Mutating a minibinder against an HTH hxlR-type domain-containing protein

The target was an HTH hxlR-type domain-containing protein.

Target sequence: MGDRWKMLIVRDLLERTMRFGELQRSVGHISQKVLTQHLRALEESGLVHREVYAEVPPRVEYSLTELGRTLKPIHDTMAAWGNLYKKEISKA

Starting binder sequence: SELERRARAVVFVFSPEEAILFARLFSKEHSRDEVKELGRYLVKFLREKGYDPRPLKRAVEEVLAAQ

Structure prediction before any mutation:
């Protein structure tokens, strides 16, 4: 399976804005180094927005940009197909 | 352009098979010329990532033939 990390990150951010630790736990099985690398790549590509709130200590959140949200139809179709497959197997 | 940015995003995030799905979904809502333009960008970006673009090219041709 090729590089699936970007797809999984987008999947989870389609649901809500997340902090780094939340995203790491939601994606699962991803190292801090790899998550950092992909978030930087996604931000640089214009798909993810990183917001720093000037609190003490600072709070950092990740969300999808408008462009990133255009990936929703692909995700929704794949999720629907996967759920249908699970349902068919359960009937057997 | 908008189509170029969207195509780049799709290939950046998804597999070649998922890019095919995107092209099929896109074709339901867009003109022949827009589908051709999207297909060109998807092929370009798949090649840049080292993927075989031929399955996507065939899918675009199939979609255009059905229109």
């Amino acid at each position: 399976m090729g590089d699936r990390w970007k797809m999984l990150i987008v999947r989870d951010l389609l649901e809500r804005t997340m902090r780094f630790g939340e995203l790491q736990r939601s994606v699962g099985h991803i190292s801090q180094k790899v998550l950092t690398q992909h978030l930087r790549a996604l931000e640089e590509s214009g798909l993810v927005h990183r917001e720093v709130y000037a609190e003490v200590p600072p709070r950092v959140e990740y969300s999808l940009t408008e462009l990133g949200r255009t990936l929703k139809p692909i995700h929704d179709t794949m999720a629907a197909w996967g759920n249908l497959y699970k349902k068919e197997i359960s009937k057997a | 352009s908008e189509l170029e940015r969207r195509a780049r995003a799709v290939v950046f995030v998804f597999s070649p098979e998922e890019a095919i799905l995107f092209a099929r979904l896109f074709s339901k809502e867009h003109s022949r010329d827009e589908v051709k333009e999207l297909g060109r960008y998807l092929v370009k970006f798949l090649r840049e990532k080292g993927y075989d673009p031929r399955p996507l090219k065939r899918a675009v041709e199939e979609v255009l033939a059905a229109q």

All structures and binding outcomes described here were predicted computationally, and none has been measured.

The first variant carried L25V, in helix 2 of the binder, where leucine only grazed the target's P73, I74 and T77. When modeled, the mutation appeared to leave binding unaffected. Valine rested against target T77, and the binder's L21 gained contact with target I74, which may have made up for the shorter side chain. The starting design was kept.

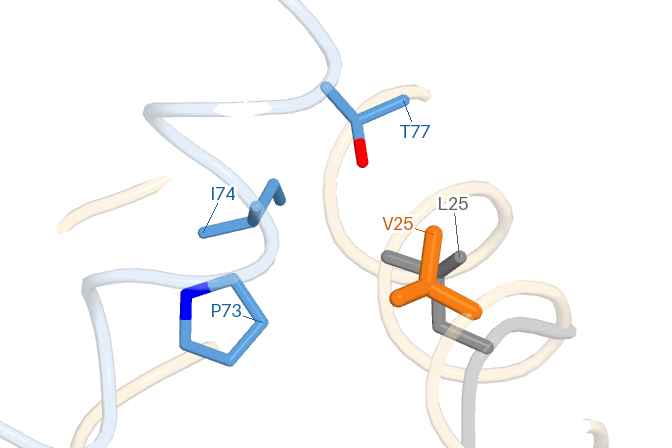
L25V beside target P73, I74 and T77, with the old side chain in gray, the new one in orange and target residues in blue. Throughout, dashed lines are the polar contacts of just the one model drawn; the text follows the consensus of the predictions, so the two can differ.

F22L changed a helix 2 phenylalanine that lay against target I74. Relative to the starting design, it made for a poorer predicted binder. Leucine still reached I74, so the aromatic ring probably offered a better fit or better support for the binder's own fold.

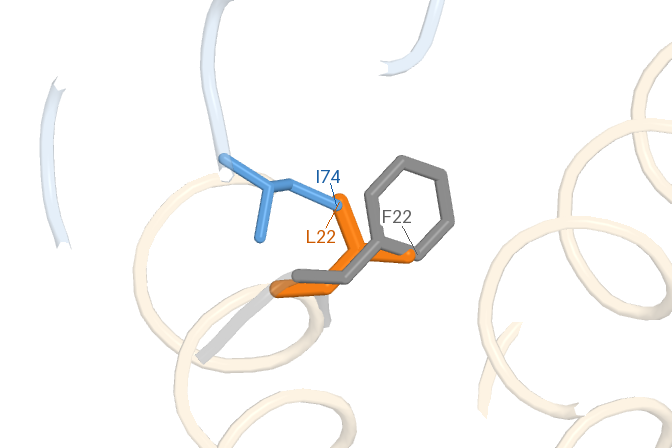
F22L next to target I74.

F12H altered helix 1, where phenylalanine packed against the target's K6, A41, L42 and S45. Were the binder to take on this mutation, the expected result would be a large loss of binding. The variant could not be placed reliably on the target, so its contacts were unknown. A polar ring may have been a poor match for the nonpolar parts of this patch.

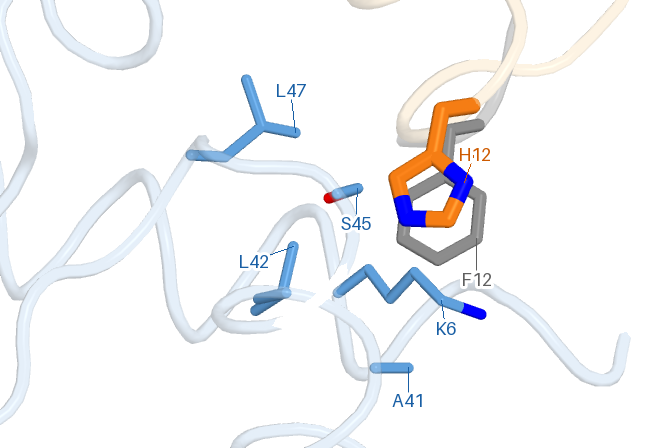
F12H with target K6, A41, L42, S45 and L47.

F12W exchanged the same phenylalanine, lying among target K6, A41, L42 and S45, for tryptophan. As far as predicted binding went, this was strongly detrimental. Again no trustworthy complex emerged. Tryptophan is aromatic and largely nonpolar, which suggested that its extra bulk was the difficulty.

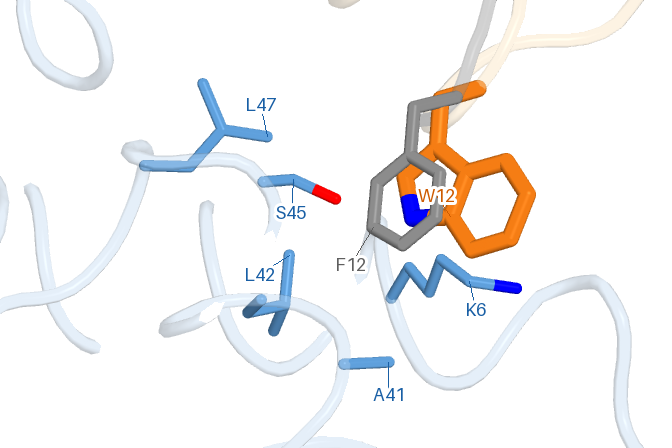
F12W with target K6, A41, L42, S45 and L47.

F12D put a short, negatively charged side chain where the ring had met those same target residues. In the model, it appeared to impair binding. Aspartate formed a hydrogen bond to target S45, but this apparently did not repay the lost packing in this version of the binder.

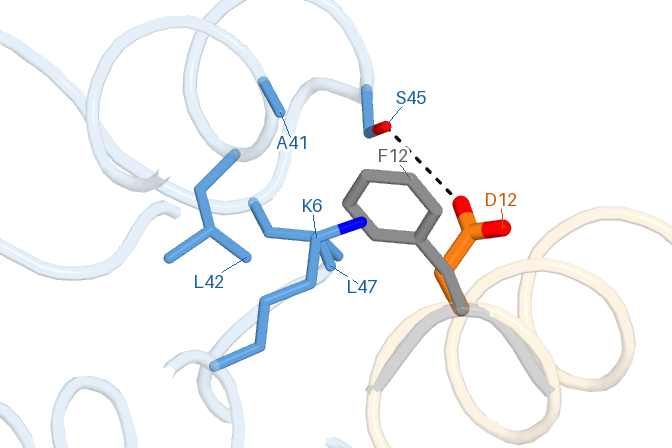
F12D with target K6, A41, L42, S45 and L47.

R5V replaced a helix 1 arginine that leaned on target L67. Compared with the starting design, the variant was predicted to be a poorer binder. Valine also packed against L67, so the contacts did not explain the decline.

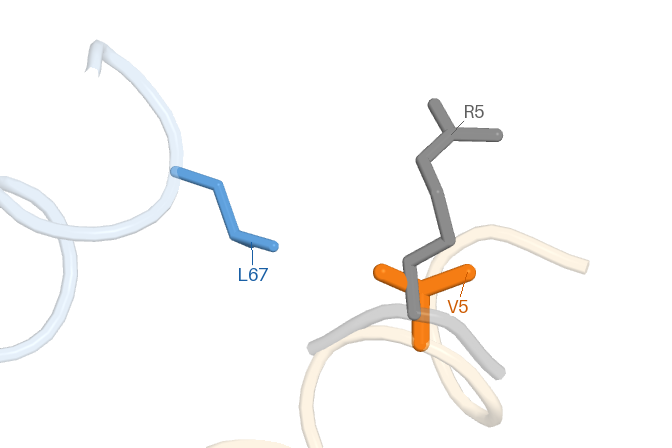
R5V next to target L67.

R6A shortened the next arginine of helix 1, which made only glancing contact with target L67 and T70. Adopting it would, by prediction, cost a great deal of binding. No dependable bound arrangement was found. The arginine's light contacts hardly accounted for so large an effect, though its charge or reach may have mattered.

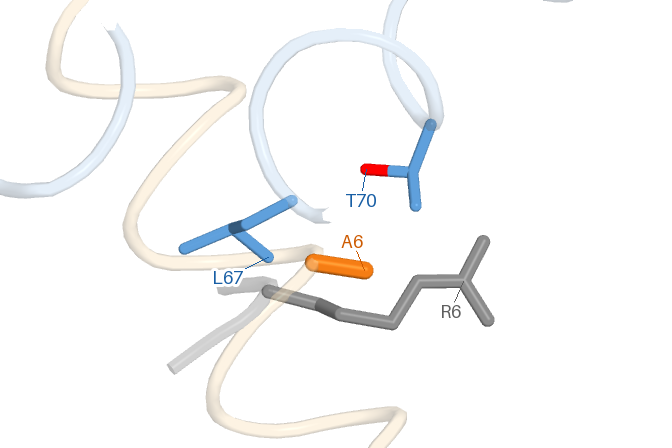
R6A near target L67 and T70.

A9I enlarged a helix 1 alanine that sat against L47, in a loop of the target. For computed binding, the mutation was highly detrimental. The binder's position on the target became uncertain, plausibly because a branched side chain could not fit where a methyl group had been.

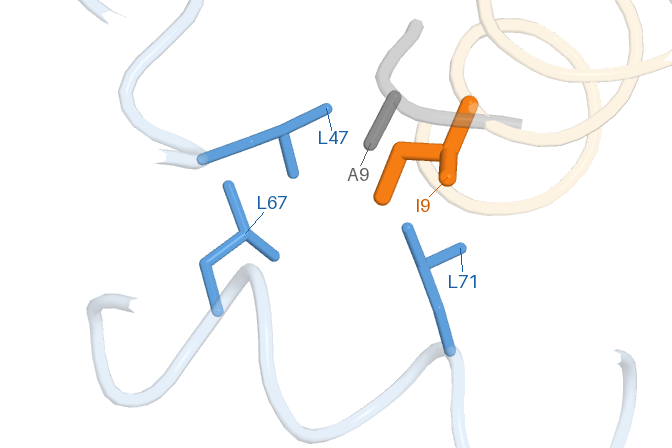
A9I with target L47, L67 and L71.

A9W put tryptophan in place of that same alanine facing target L47. As modeled, it appeared to impair binding severely. This variant also lacked a reliable placement. Together, the two substitutions suggested that helix 1 approached the target too closely here to admit a large side chain.

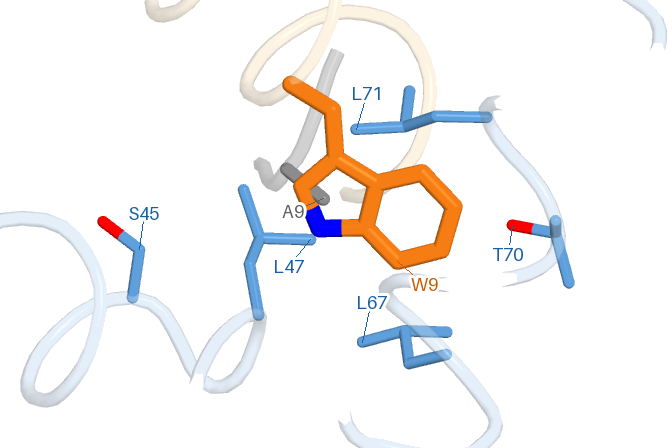
A9W with target S45, L47, L67, T70 and L71.

F12V placed valine at the helix 1 position where phenylalanine contacted target K6, A41, L42 and S45. Relative to the starting design, it gave a roughly equivalent predicted binder, and it was not carried forward. Valine packed against target K6 and L47. A smaller nonpolar residue could apparently compensate by using a somewhat different part of the patch.

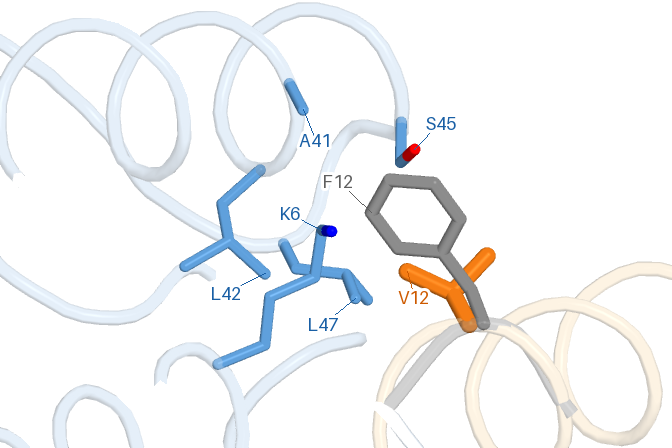
F12V with target K6, A41, L42, S45 and L47.

E18G removed a helix 2 glutamate side chain that formed a salt bridge with target R4 and packed against target M78. Were the binder to take it on, the predicted result would be a large improvement in binding, and this variant became the best design so far. Glycine merely brushed target I74, so the gain probably came from what was taken away. Holding a carboxylate against a nonpolar surface strips it of water, which can cost more than a salt bridge returns.

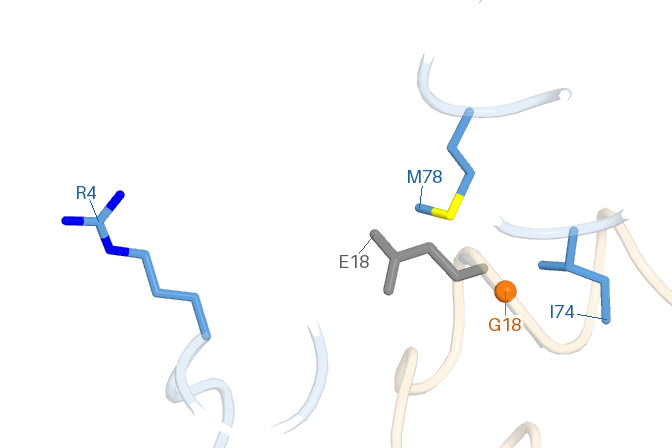
E18G with target R4, I74 and M78.

S15G, added on top of E18G, changed a serine in a binder loop that had no persistent contact with the target. For predicted binding it was beneficial, and the best design so far now carried both mutations. Glycine made no lasting contact either, although the binder's V13 regained packing against target K6 that had been present at the start. Glycine allows backbone angles that other residues disfavor, and it may have let the neighboring helix settle more comfortably.

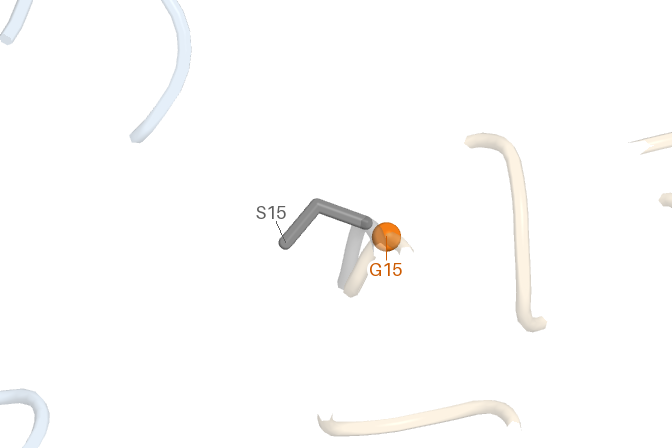
S15G in the binder's loop, with no target residue close enough to be drawn.

V10W replaced the binder's V10, in helix 1, which in this design lightly touched target L71 and I74. The modeled mutation appeared to weaken binding greatly. Tryptophan packed against both target residues, but the binder's F22 lost its contact with I74. The large ring seemed to have gained its place at a neighbor's expense.

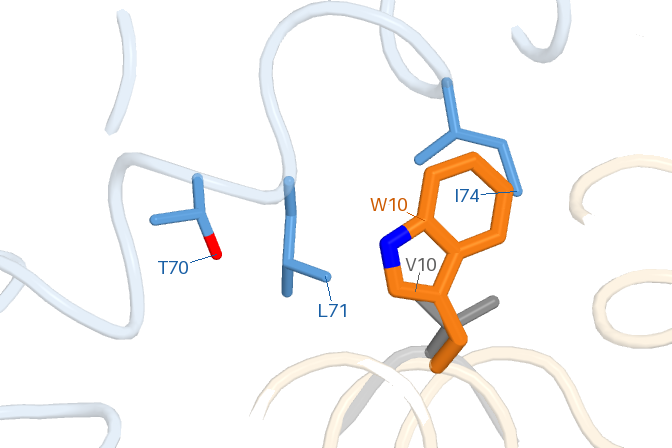
Binder mutation V10W with target T70, L71 and I74.

R6T changed the helix 1 arginine that by now packed against target T70. Relative to the best design so far, it made a much poorer predicted binder. Threonine only skimmed target L67 and T70. Since alanine had also fared badly, the position seemed to need arginine's length, its charge, or both.

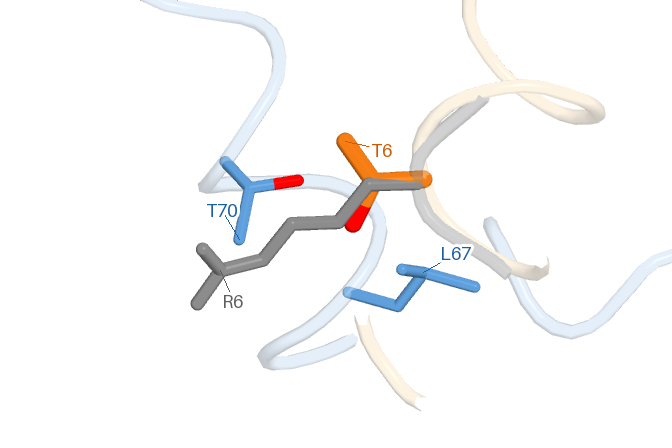
R6T near target L67 and T70.

V13Q introduced a polar amide into helix 1, where valine nestled among the target's K6, M7, V10 and L71. Were the binder to adopt it, a large loss of binding would be expected. Glutamine hydrogen-bonded to the backbone of target K6 and lay against target L47. Elsewhere, binder R6 gained contact with target L67, while binder F12 lost target L42. The new interactions were probably a poor trade for a snugly filled hydrophobic pocket.

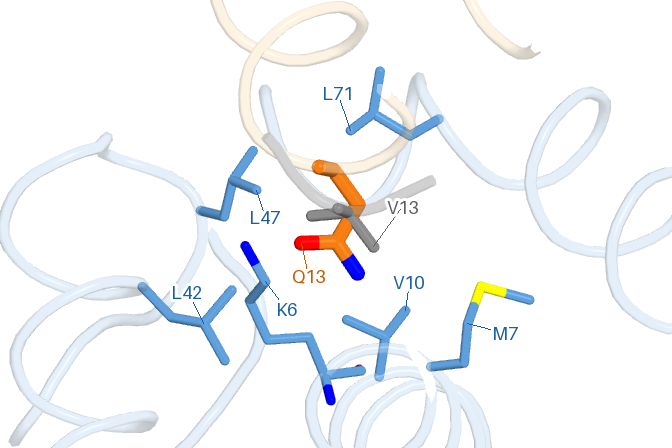
V13Q with target K6, M7, V10, L42, L47 and L71.

F12D was next made in the binder carrying E18G and S15G, where the phenylalanine still touched target K6, A41, L42 and S45. As far as predicted binding went, it was neutral, and it was not kept. Aspartate packed against target K6 and formed a salt bridge with it. Binder V13 gained a backbone-to-backbone hydrogen bond with target D3, and binder Y51 hydrogen-bonded to the backbone of target M1, although binder K49 came near the like charge of target K6. The added polar bonds may have offset the missing ring, which would explain why the same mutation had cost more in the starting design.

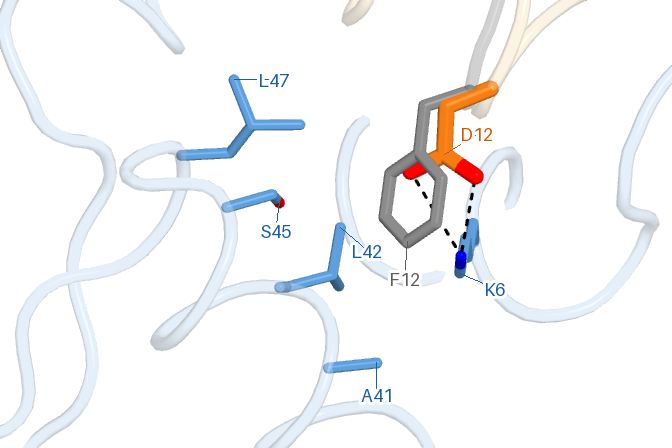
F12D in the binder carrying E18G and S15G, with target K6, A41, L42, S45 and L47.

R5P put proline early in helix 1, in place of the arginine resting on target L67. In the model it appeared to leave binding unchanged, and arginine was retained. Proline kept the L67 contact. Helices often tolerate proline near their beginning, but the contacts did not show why it was accepted here when valine had been unfavorable in the starting design.

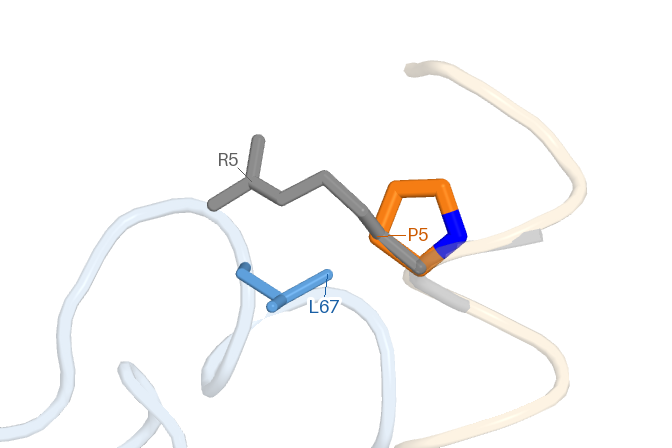
R5P next to target L67.

L21T replaced a helix 2 leucine that packed against target T77. Relative to the best design so far, it made a better predicted binder, and it was kept. Threonine contacted target I74, T77 and M78, and the binder's L25 gained packing against I74. The smaller side chain probably let helix 2 sit more closely along the target helix.

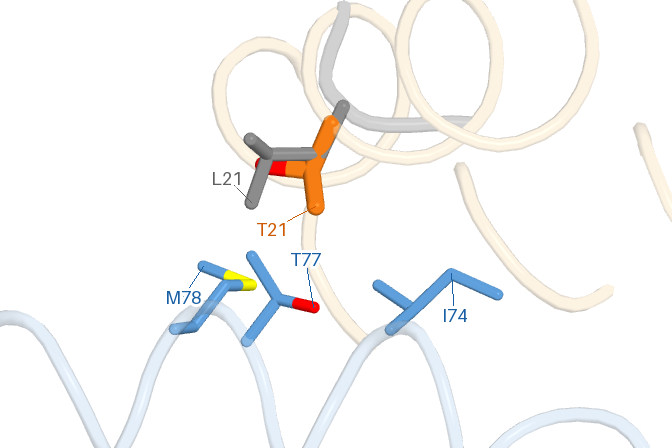
L21T with target I74, T77 and M78.

The best design overall combined S15G, E18G and L21T. It was predicted to bind far better than the starting design, and its interface was modeled with confidence.

Final binder sequence: SELERRARAVVFVFGPEGAITFARLFSKEHSRDEVKELGRYLVKFLREKGYDPRPLKRAVEEVLAAQ

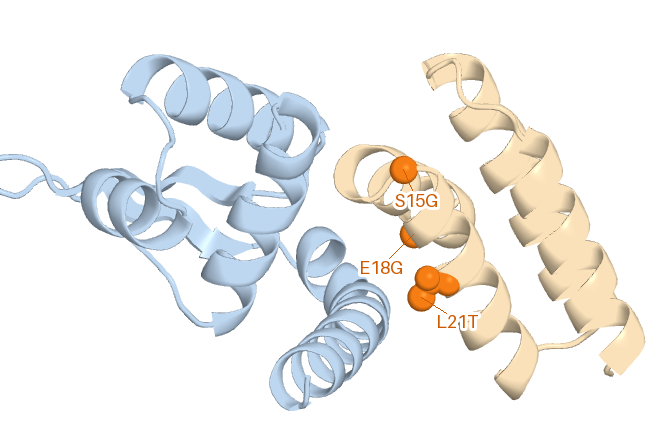
The final complex, with the target in pale blue, the binder in pale orange and the mutated positions S15G, E18G and L21T as orange spheres.

Overall, the predictions favored a closely fitting, mostly nonpolar interface. Along helix 1 of the binder, A9 met target L47, V13 sat among target K6, M7, V10 and L71, and F14, which was never varied, spanned target M7, L71, I74, H75 and M78. The preferred side chains were a very small one at binder position 9, compact hydrophobic ones at 10 and 13, and arginine at 6, against target T70. Position 5, against target L67, accepted arginine or proline, whereas valine did worse. Position 12 accepted phenylalanine or valine, and aspartate only in the design carrying both glycines.

In helix 2, which faced the target's P73, I74, T77 and M78, the predictions favored glycine at binder position 18, threonine at 21 and phenylalanine at 22, with leucine or valine serving at 25. They also favored glycine at 15 in the preceding loop. They argued against added bulk at 9 or 10, histidine or tryptophan at 12, glutamine at 13, a short side chain at 6, and glutamate at 18, even though it could form a salt bridge.